# Fitting a nanobody to the helices of a sugar transporter subunit

How does a binder grip a helical surface where oily side chains lie beside charged and polar ones? It must cover the first kind without stranding the second away from water or a partner. That is the problem posed by this site on subunit IIA of a PTS lactose/cellobiose transporter from Collinsella.

The target sequence: MDKRAQRCLVALAQQQKGYCTMTPDEELQVFKLISTAGTAKSAYMEAIKHAKDGRADKSPALIADGDANFLESHDVHLEMISSAAQGVNAPASLIQVHAEDQLMATEVTKAFARELVDLYRMIDAMQNRIDELEKKVNAA

The starting nanobody: EVQLQASGGGLVQAGGSLRLSCAASRSISDLLMMGWYRQAPGKQRELVASILITGSTVYPDSVKGRFAISRDNAENTVYLQMNSLKPEDTAVYYCNTATWDFLVFWGQGTQVTVSS

Modelled complex:
């Protein structure tokens, strides 16, 4: 039984509020996950927004920045999985669960970022063709 | 969407203290994380202090024991108390936040200069 699980059992037996607290290592992992995955998600969302606003040429650098941060977040996630695989019985804190859920949301955002940027590029190209055809029709 | 305004920088002699403020455009009580970073010329931006919504704080060894992050939910403001300042603490200091859905917003920088 690891130290966190033991502390959790002691706190419950003493009926203390603020039961099972994270260890310093777990707090650092949560911080790293929030920081890197959040930076990645923000970069992906910004890339989509630029494409939506007709500035899709700015999107590739933002997607690359997102990818670099997402890779770091994946490494943190693997560390957390490795710790769980060692038979740790301590219950996950709500902030750990939330951080893992938002990592998955970031992965979904990553998957859509390229597709949405490509879609907005296609929409812009189609709009330009429509504008050119309308000019020819009106000139006729 | 969170707008952040960092302030409180300035010139101070080594061994002195400064308190930086980061005022948010909305309530900070439900922000997942707020932090302070610094960037010296020619160096990468580095973490200085972070506070999680749980109240837990994280510091790198270079500032641990000298710097303290705190928040005032009533004023929508996060503070960085910097004590025992050294010339190597000279940098532009930035605050940031992460929302509950992992969106990150940055404030403008405030210059801190520590003279020897």
């Amino acid at each position: 039984m690891d130290k966190r699980a033991q502390r959790c059992l002691v706190a419950l037996a003493q009926q203390q509020k603020g039961y099972c607290t994270m260890t310093p290592d777990e707090e650092l992992q949560v911080f790293k996950l929030i920081s890197t995955a959040g930076t990645a998600k923000s970069a992906y969302m910004e890339a989509i927004k630029h494409a939506k606003d007709g500035r899709a040429d700015k999107s590739p650098a933002l997607i690359a920045d997102g990818d670099a941060n997402f890779l770091e977040s994946h490494d943190v996630h693997l560390e957390m999985i490795s710790s769980a695989a060692q038979g740790v019985n301590a219950p996950a804190s709500l902030i750990q669960v939330h951080a893992e859920d938002q990592l998955m949301a970031t992965e979904v955002t990553k998957a859509f970022a390229r597709e949405l940027v490509d879609l907005y590029r296609m929409i812009d190209a189609m709009q330009n063709r429509i504008d050119e055809l309308e000019k020819k029709v009106n000139a006729a | 969407e969170v707008q952040l305004q960092a302030s409180g920088g300035g010139l101070v002699q080594a061994g002195g203290s400064l308190r930086l403020s980061c005022a948010a455009s909305r309530s900070i009580s439900d922000l997942l994380m707020m932090g302070w970073y610094r960037q010296a010329p020619g160096k990468q931006r580095e973490l200085v202090a972070s506070i999680l919504i749980t109240g837990s704080t994280v510091y790198p060894d270079s500032v641990k024991g000298r710097f303290a992050i705190s928040r005032d939910n009533a004023e929508n403001t996060v503070y960085l108390q910097m004590n025992s300042l050294k010339p190597e603490d000279t940098a532009v200091y930035y605050c940031n936040t992460a929302t509950w859905d992992f969106l990150v917003f940055w404030g403008q920088g405030t210059q801190v200069t520590v003279s020897s």

All structures and effects here are computed, by comparing predicted interfaces, and none is measured. Residues are numbered sequentially along each chain, not by an antibody scheme. Every substitution is in the binder, and each is made on, and judged against, the best design so far.

## 1. What does A98N do in CDR3?

The binder's A98 only grazes the target's I34. Asparagine is expected to enhance affinity, so A98N is carried forward. N98 rests against I34, and the binder's L52 gains contact with the target's V30. The slightly longer side chain probably fills space that alanine leaves open.

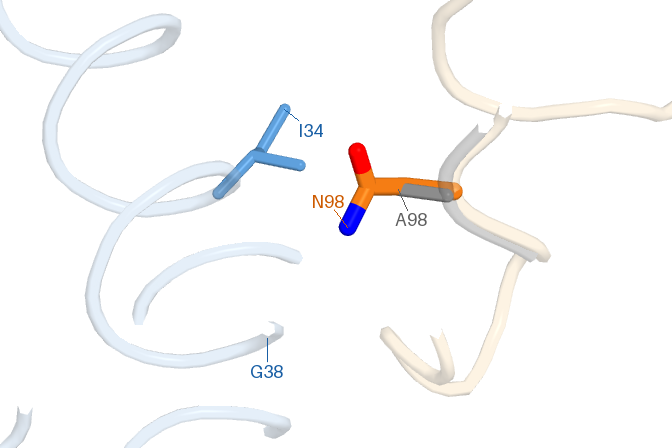
A98N beside target I34 and G38, with the old side chain gray, the new one orange and target residues blue. In every panel, a dashed line is a polar contact in that particular model; some don't hold up in repeat predictions, and the text doesn't count them.

## 2. How does F102S change the interface?

In CDR3, F102 covers the target's I34, A37, G38, A99 and Q102. The substitution is predicted to be deleterious. Serine hydrogen-bonds to Q102 and touches the target's K41 but leaves the nonpolar patch, while binder L32 and L52 lose target I95. The new bonds apparently cannot repay the lost hydrophobic cover.

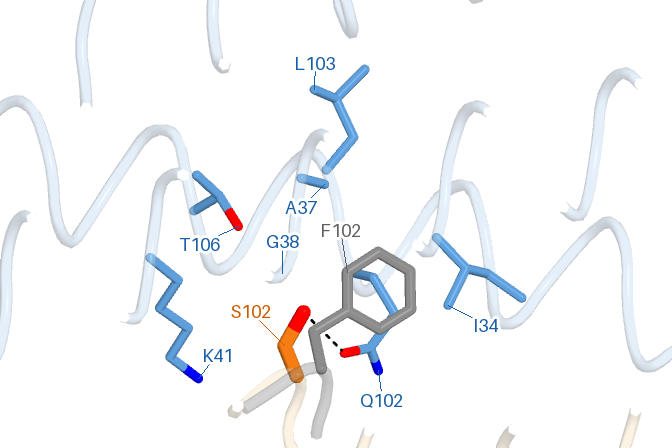
F102S with target I34, A37, G38, K41 and Q102.

## 3. What follows from W100S?

W100, also in CDR3, lies against the target's H98 and hydrogen-bonds to it through the backbone. Serine is predicted to destabilize the complex. It hardly reaches H98, the bond disappears, and the binder's F102 slips off target I34. The large ring may hold the loop in position.

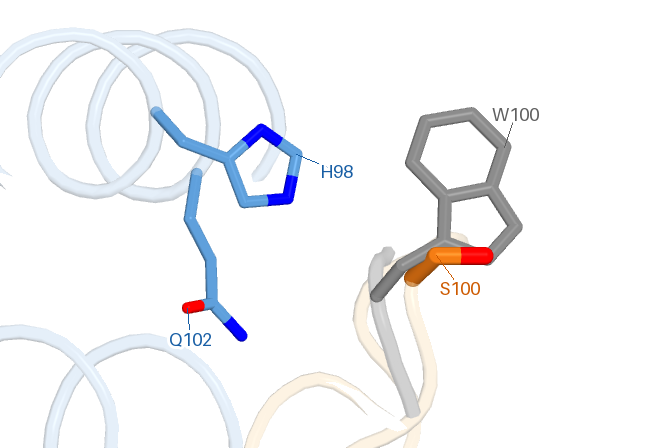
W100S with target H98 and Q102.

## 4. How does D101T fare?

The backbone of CDR3's D101 hydrogen-bonds to the target's K41. Here threonine is expected to reduce affinity. The bond survives, although binder L52 and S56 lose some contact with the target. Aspartate's negative charge may suit the nearby lysine, but the contacts do not establish this.

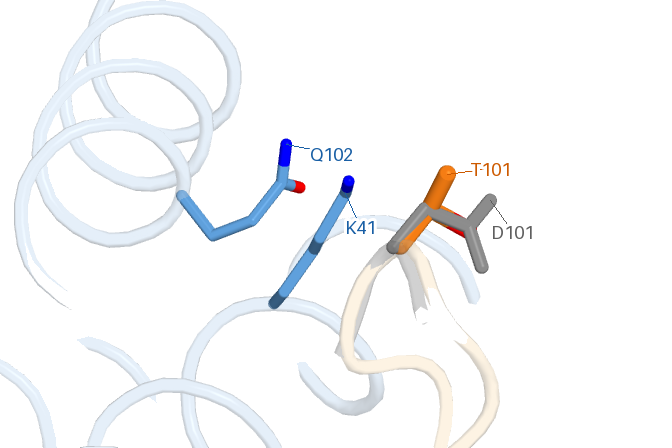
D101T with target K41 and Q102.

## 5. What does N98L bring?

The binder's N98 sits against the target's I34. Leucine is predicted to be damaging. It touches both I34 and G38 on the target, yet binder L52 loses target V30 and binder S56 lies less closely against target E27. Its bulkier, nonpolar tip may alter how the nanobody sits.

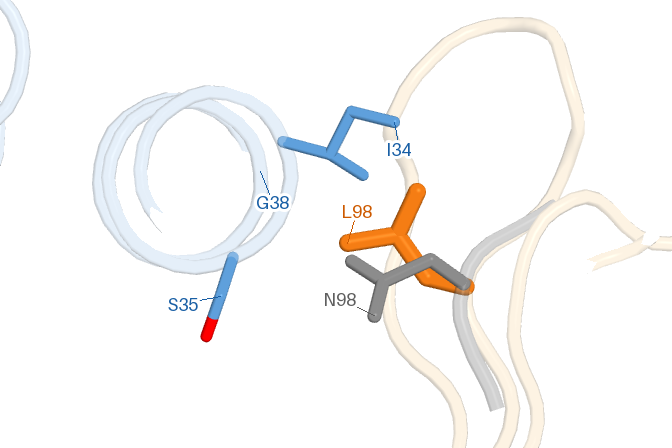
N98L with target I34, S35 and G38.

## 6. What happens with V58P?

V58, in CDR2, brushes the target's L28 and F31. Proline is predicted to destabilize the complex severely. It contacts target E27 and L28, while binder L52 loses target V30. Because proline restricts the backbone and lacks an amide hydrogen, it may distort this strand.

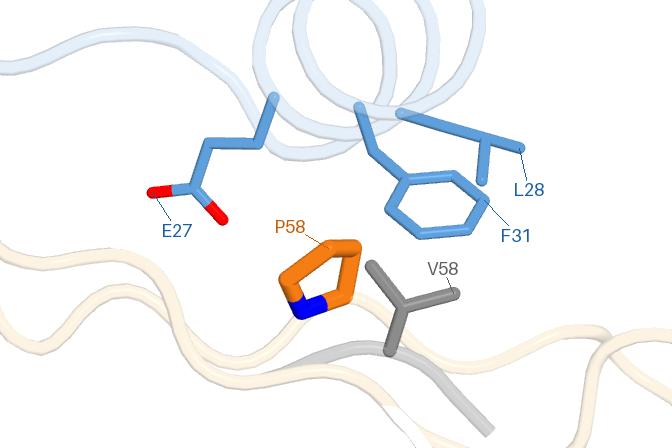
V58P with target E27, L28 and F31.

## 7. What is the effect of L32F?

In CDR1, L32 nestles against the target's I34, I95 and H98. The substitution is predicted to be neutral and is not kept. Phenylalanine retains I95 and H98 but loses I34, and the binder shifts. Gains, including a hydrogen bond from binder N98 to target H98, seem to offset losses around binder M33 and L52.

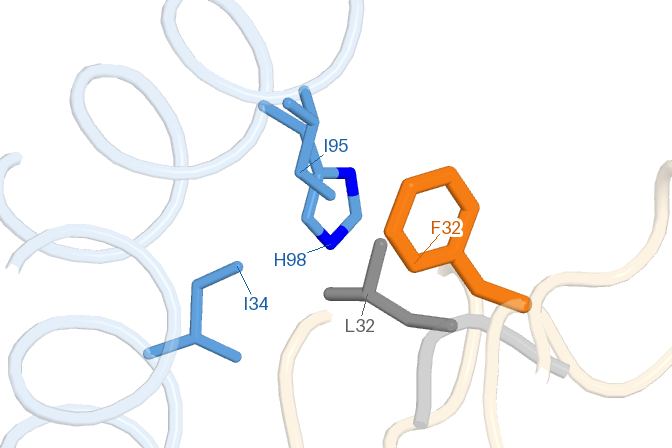
L32F with target I34, I95 and H98.

## 8. Does I53L make a difference?

CDR2's I53 makes only glancing contact with the target's I95. Leucine is predicted to be tolerated, without benefit, so isoleucine stays. L53 has no lasting target contact, suggesting that this position contributes little.

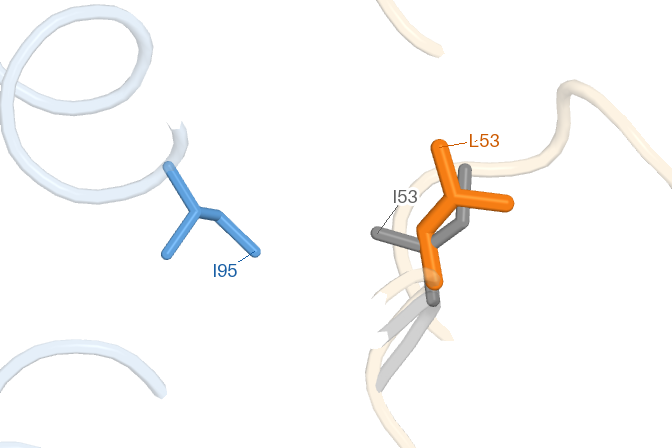
I53L with target I95.

## 9. Where does S56P lead?

S56, in CDR2, touches the target's E27 and hydrogen-bonds to it. Expected affinity is about unchanged with proline, and serine remains. P56 lies against E27 without the hydrogen bond. That bond may be worth little, as is common where water competes for both partners.

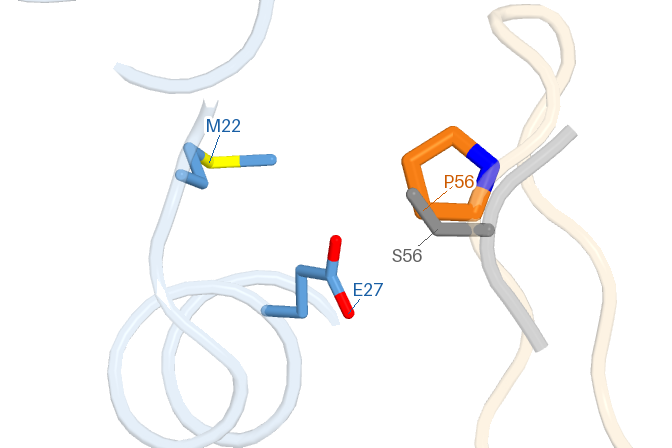
S56P with target M22 and E27.

## 10. What comes of V104F?

The backbone of CDR3's V104 hydrogen-bonds to the target's S42. Phenylalanine is predicted to be highly deleterious. The binder can no longer be placed reliably, so there are no new contacts to interpret. One possibility is that the ring cannot fit so near the helix.

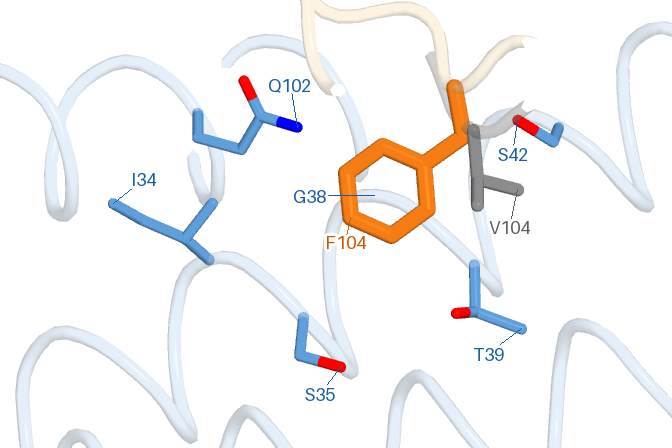
V104F with target I34, S35, G38, T39, S42 and Q102.

## 11. How does the complex respond to T54L?

T54 in CDR2 leans on the target's I95. The effect is predicted to be neutral, and threonine is retained. Leucine makes no consistent target contact, which suggests that the threonine's contact is dispensable.

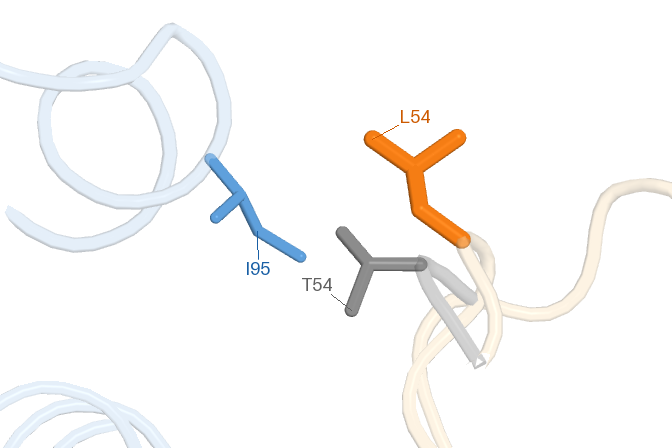
T54L with target I95.

## 12. What does N98R do?

The binder's N98 still adjoins the target's I34. Arginine is expected to reduce affinity sharply. It touches target I34 and S35 and hydrogen-bonds to T39 and the S35 backbone, while binder L52 loses target V30. As with leucine, the site may be too cramped, and burying a charge could add to the cost.

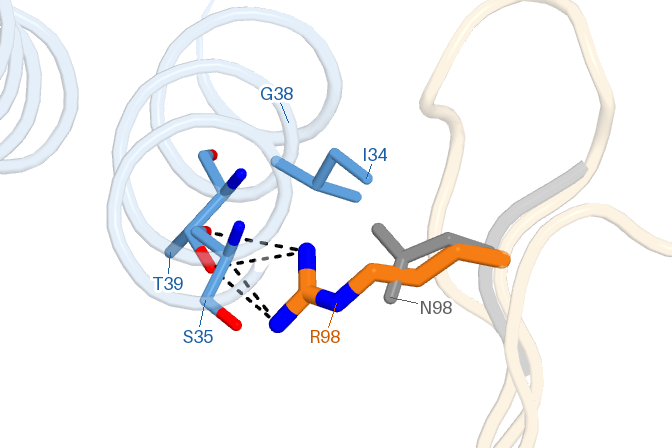
N98R with target I34, S35, G38 and T39.

## 13. What changes with M33A?

CDR1's M33 stretches across the target's F31, I34 and S35. The substitution is predicted to be damaging. Alanine holds none of these contacts, and binder L52 loses target V30. Shortening the side chain probably leaves a gap over the hydrophobic patch.

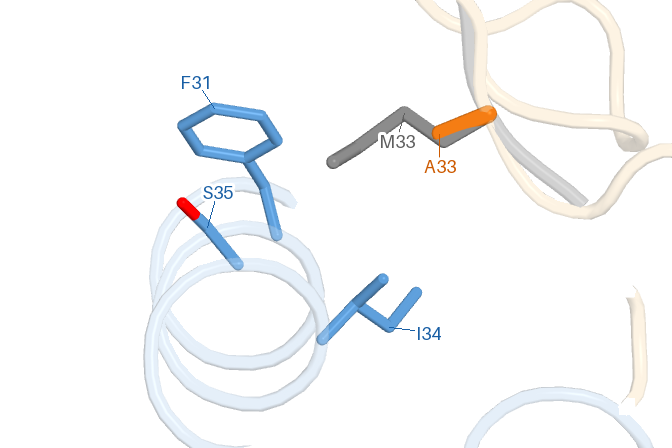
M33A with target F31, I34 and S35.

## 14. How does S56G play out?

The binder's S56 both touches and hydrogen-bonds to the target's E27. Glycine is predicted to stabilize the complex, and S56G joins A98N in the best design so far. G56 scarcely meets E27, but binder L52 now reaches that residue and binder V58 settles against target L28. Unlike proline, glycine adds room and flexibility, which may let its neighbours approach.

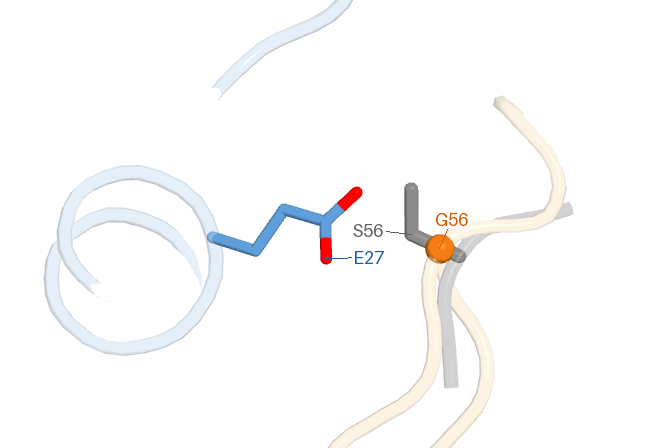
S56G with target E27.

## 15. What does L32F do alongside G56?

The binder's L32 still contacts the target's I34, I95 and H98. This time phenylalanine is predicted to be deleterious. It keeps those contacts, but binder L52 loses I95. The ring may disturb its neighbours in both backgrounds, with compensating contacts appearing only in the earlier one.

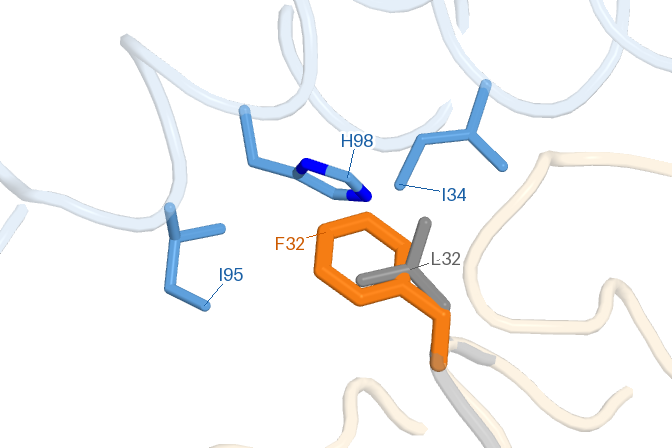
L32F with target I34, I95 and H98.

## 16. What is the result of F102I?

The binder's F102 spans the target's I34, A37, G38, A99 and Q102. Isoleucine is predicted to be advantageous, so F102I is carried forward. It gives up A99 and keeps the rest. Unlike serine, it preserves the hydrophobic cover, and its compact shape may fit better than a ring, though the contacts alone do not explain the gain.

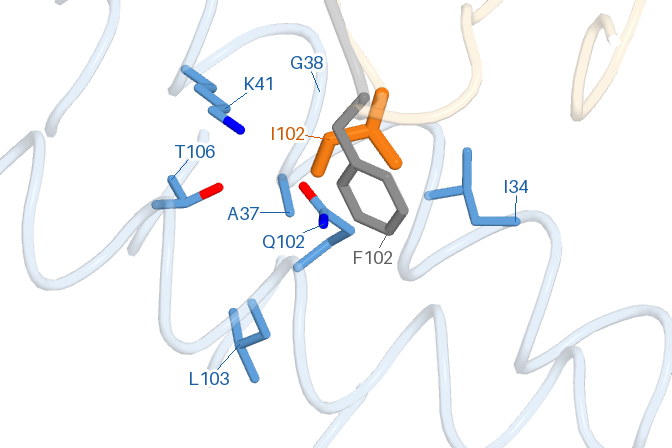
F102I with target I34, A37, G38, K41 and Q102.

## 17. How does L32R affect the complex?

The binder's L32 lies among the target's I34, I95 and H98. Arginine is predicted to be very damaging and is discarded. It touches and hydrogen-bonds to H98 but abandons both isoleucines, and the binder shifts, pulling its L52 from target E27 and V30. A charged group is probably a poor match for this largely oily spot.

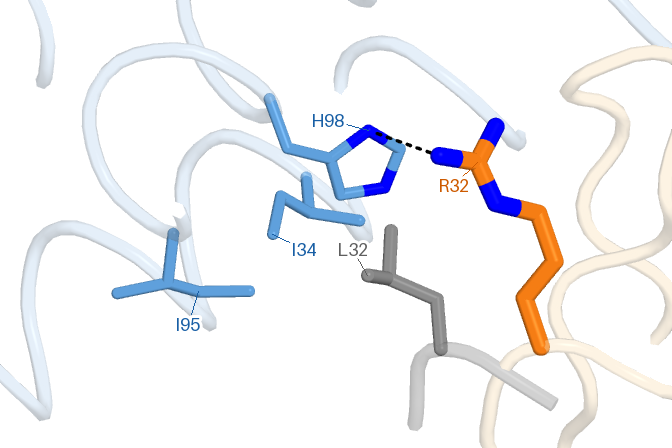
L32R with target I34, I95 and H98.

## What does this target want from a binder?

The best design overall is A98N+S56G+F102I. Its interface is predicted with confidence, and its expected affinity is far higher than that of the starting nanobody.

Its sequence: EVQLQASGGGLVQAGGSLRLSCAASRSISDLLMMGWYRQAPGKQRELVASILITGGTVYPDSVKGRFAISRDNAENTVYLQMNSLKPEDTAVYYCNTNTWDILVFWGQGTQVTVSS

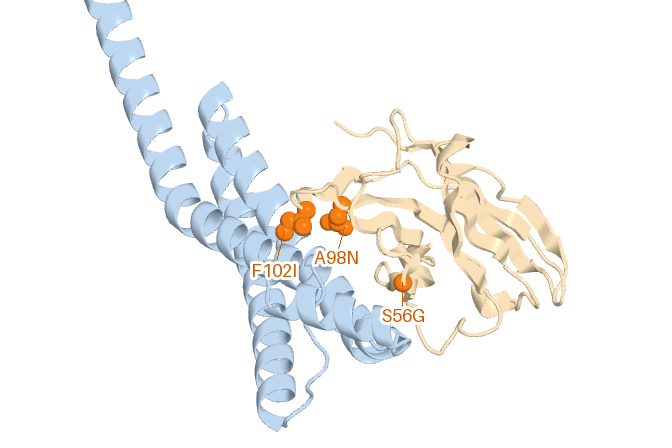
The whole final complex, with the target pale blue, the binder pale orange and the side chains that differ from the start as orange spheres.

The predictions favor well-fitted hydrophobic cover over the target's F31, I34, A37, G38 and I95. On the binder, that means leucine at 32, a long nonpolar side chain such as methionine at 33, and isoleucine at 102. Binder L47 and S50 also meet F31, and L52 meets target E27, V30 and I95, though these positions are untested.

In CDR3, the predictions favor modestly sized asparagine at 98, along with W100, D101 and V104, whose backbones hydrogen-bond to the target's H98, K41 and S42 respectively. In CDR2 they favor glycine at 56 and valine at 58, while 53 and 54 appear permissive.

They argue against shrinking binder residues 33 or 100, against extra bulk at 32, 98 or 104, and against proline at 58. They also disfavor chasing hydrogen bonds at the expense of fit: serine at 102 and arginine at 32 or 98 all form new ones, yet each lowers predicted affinity.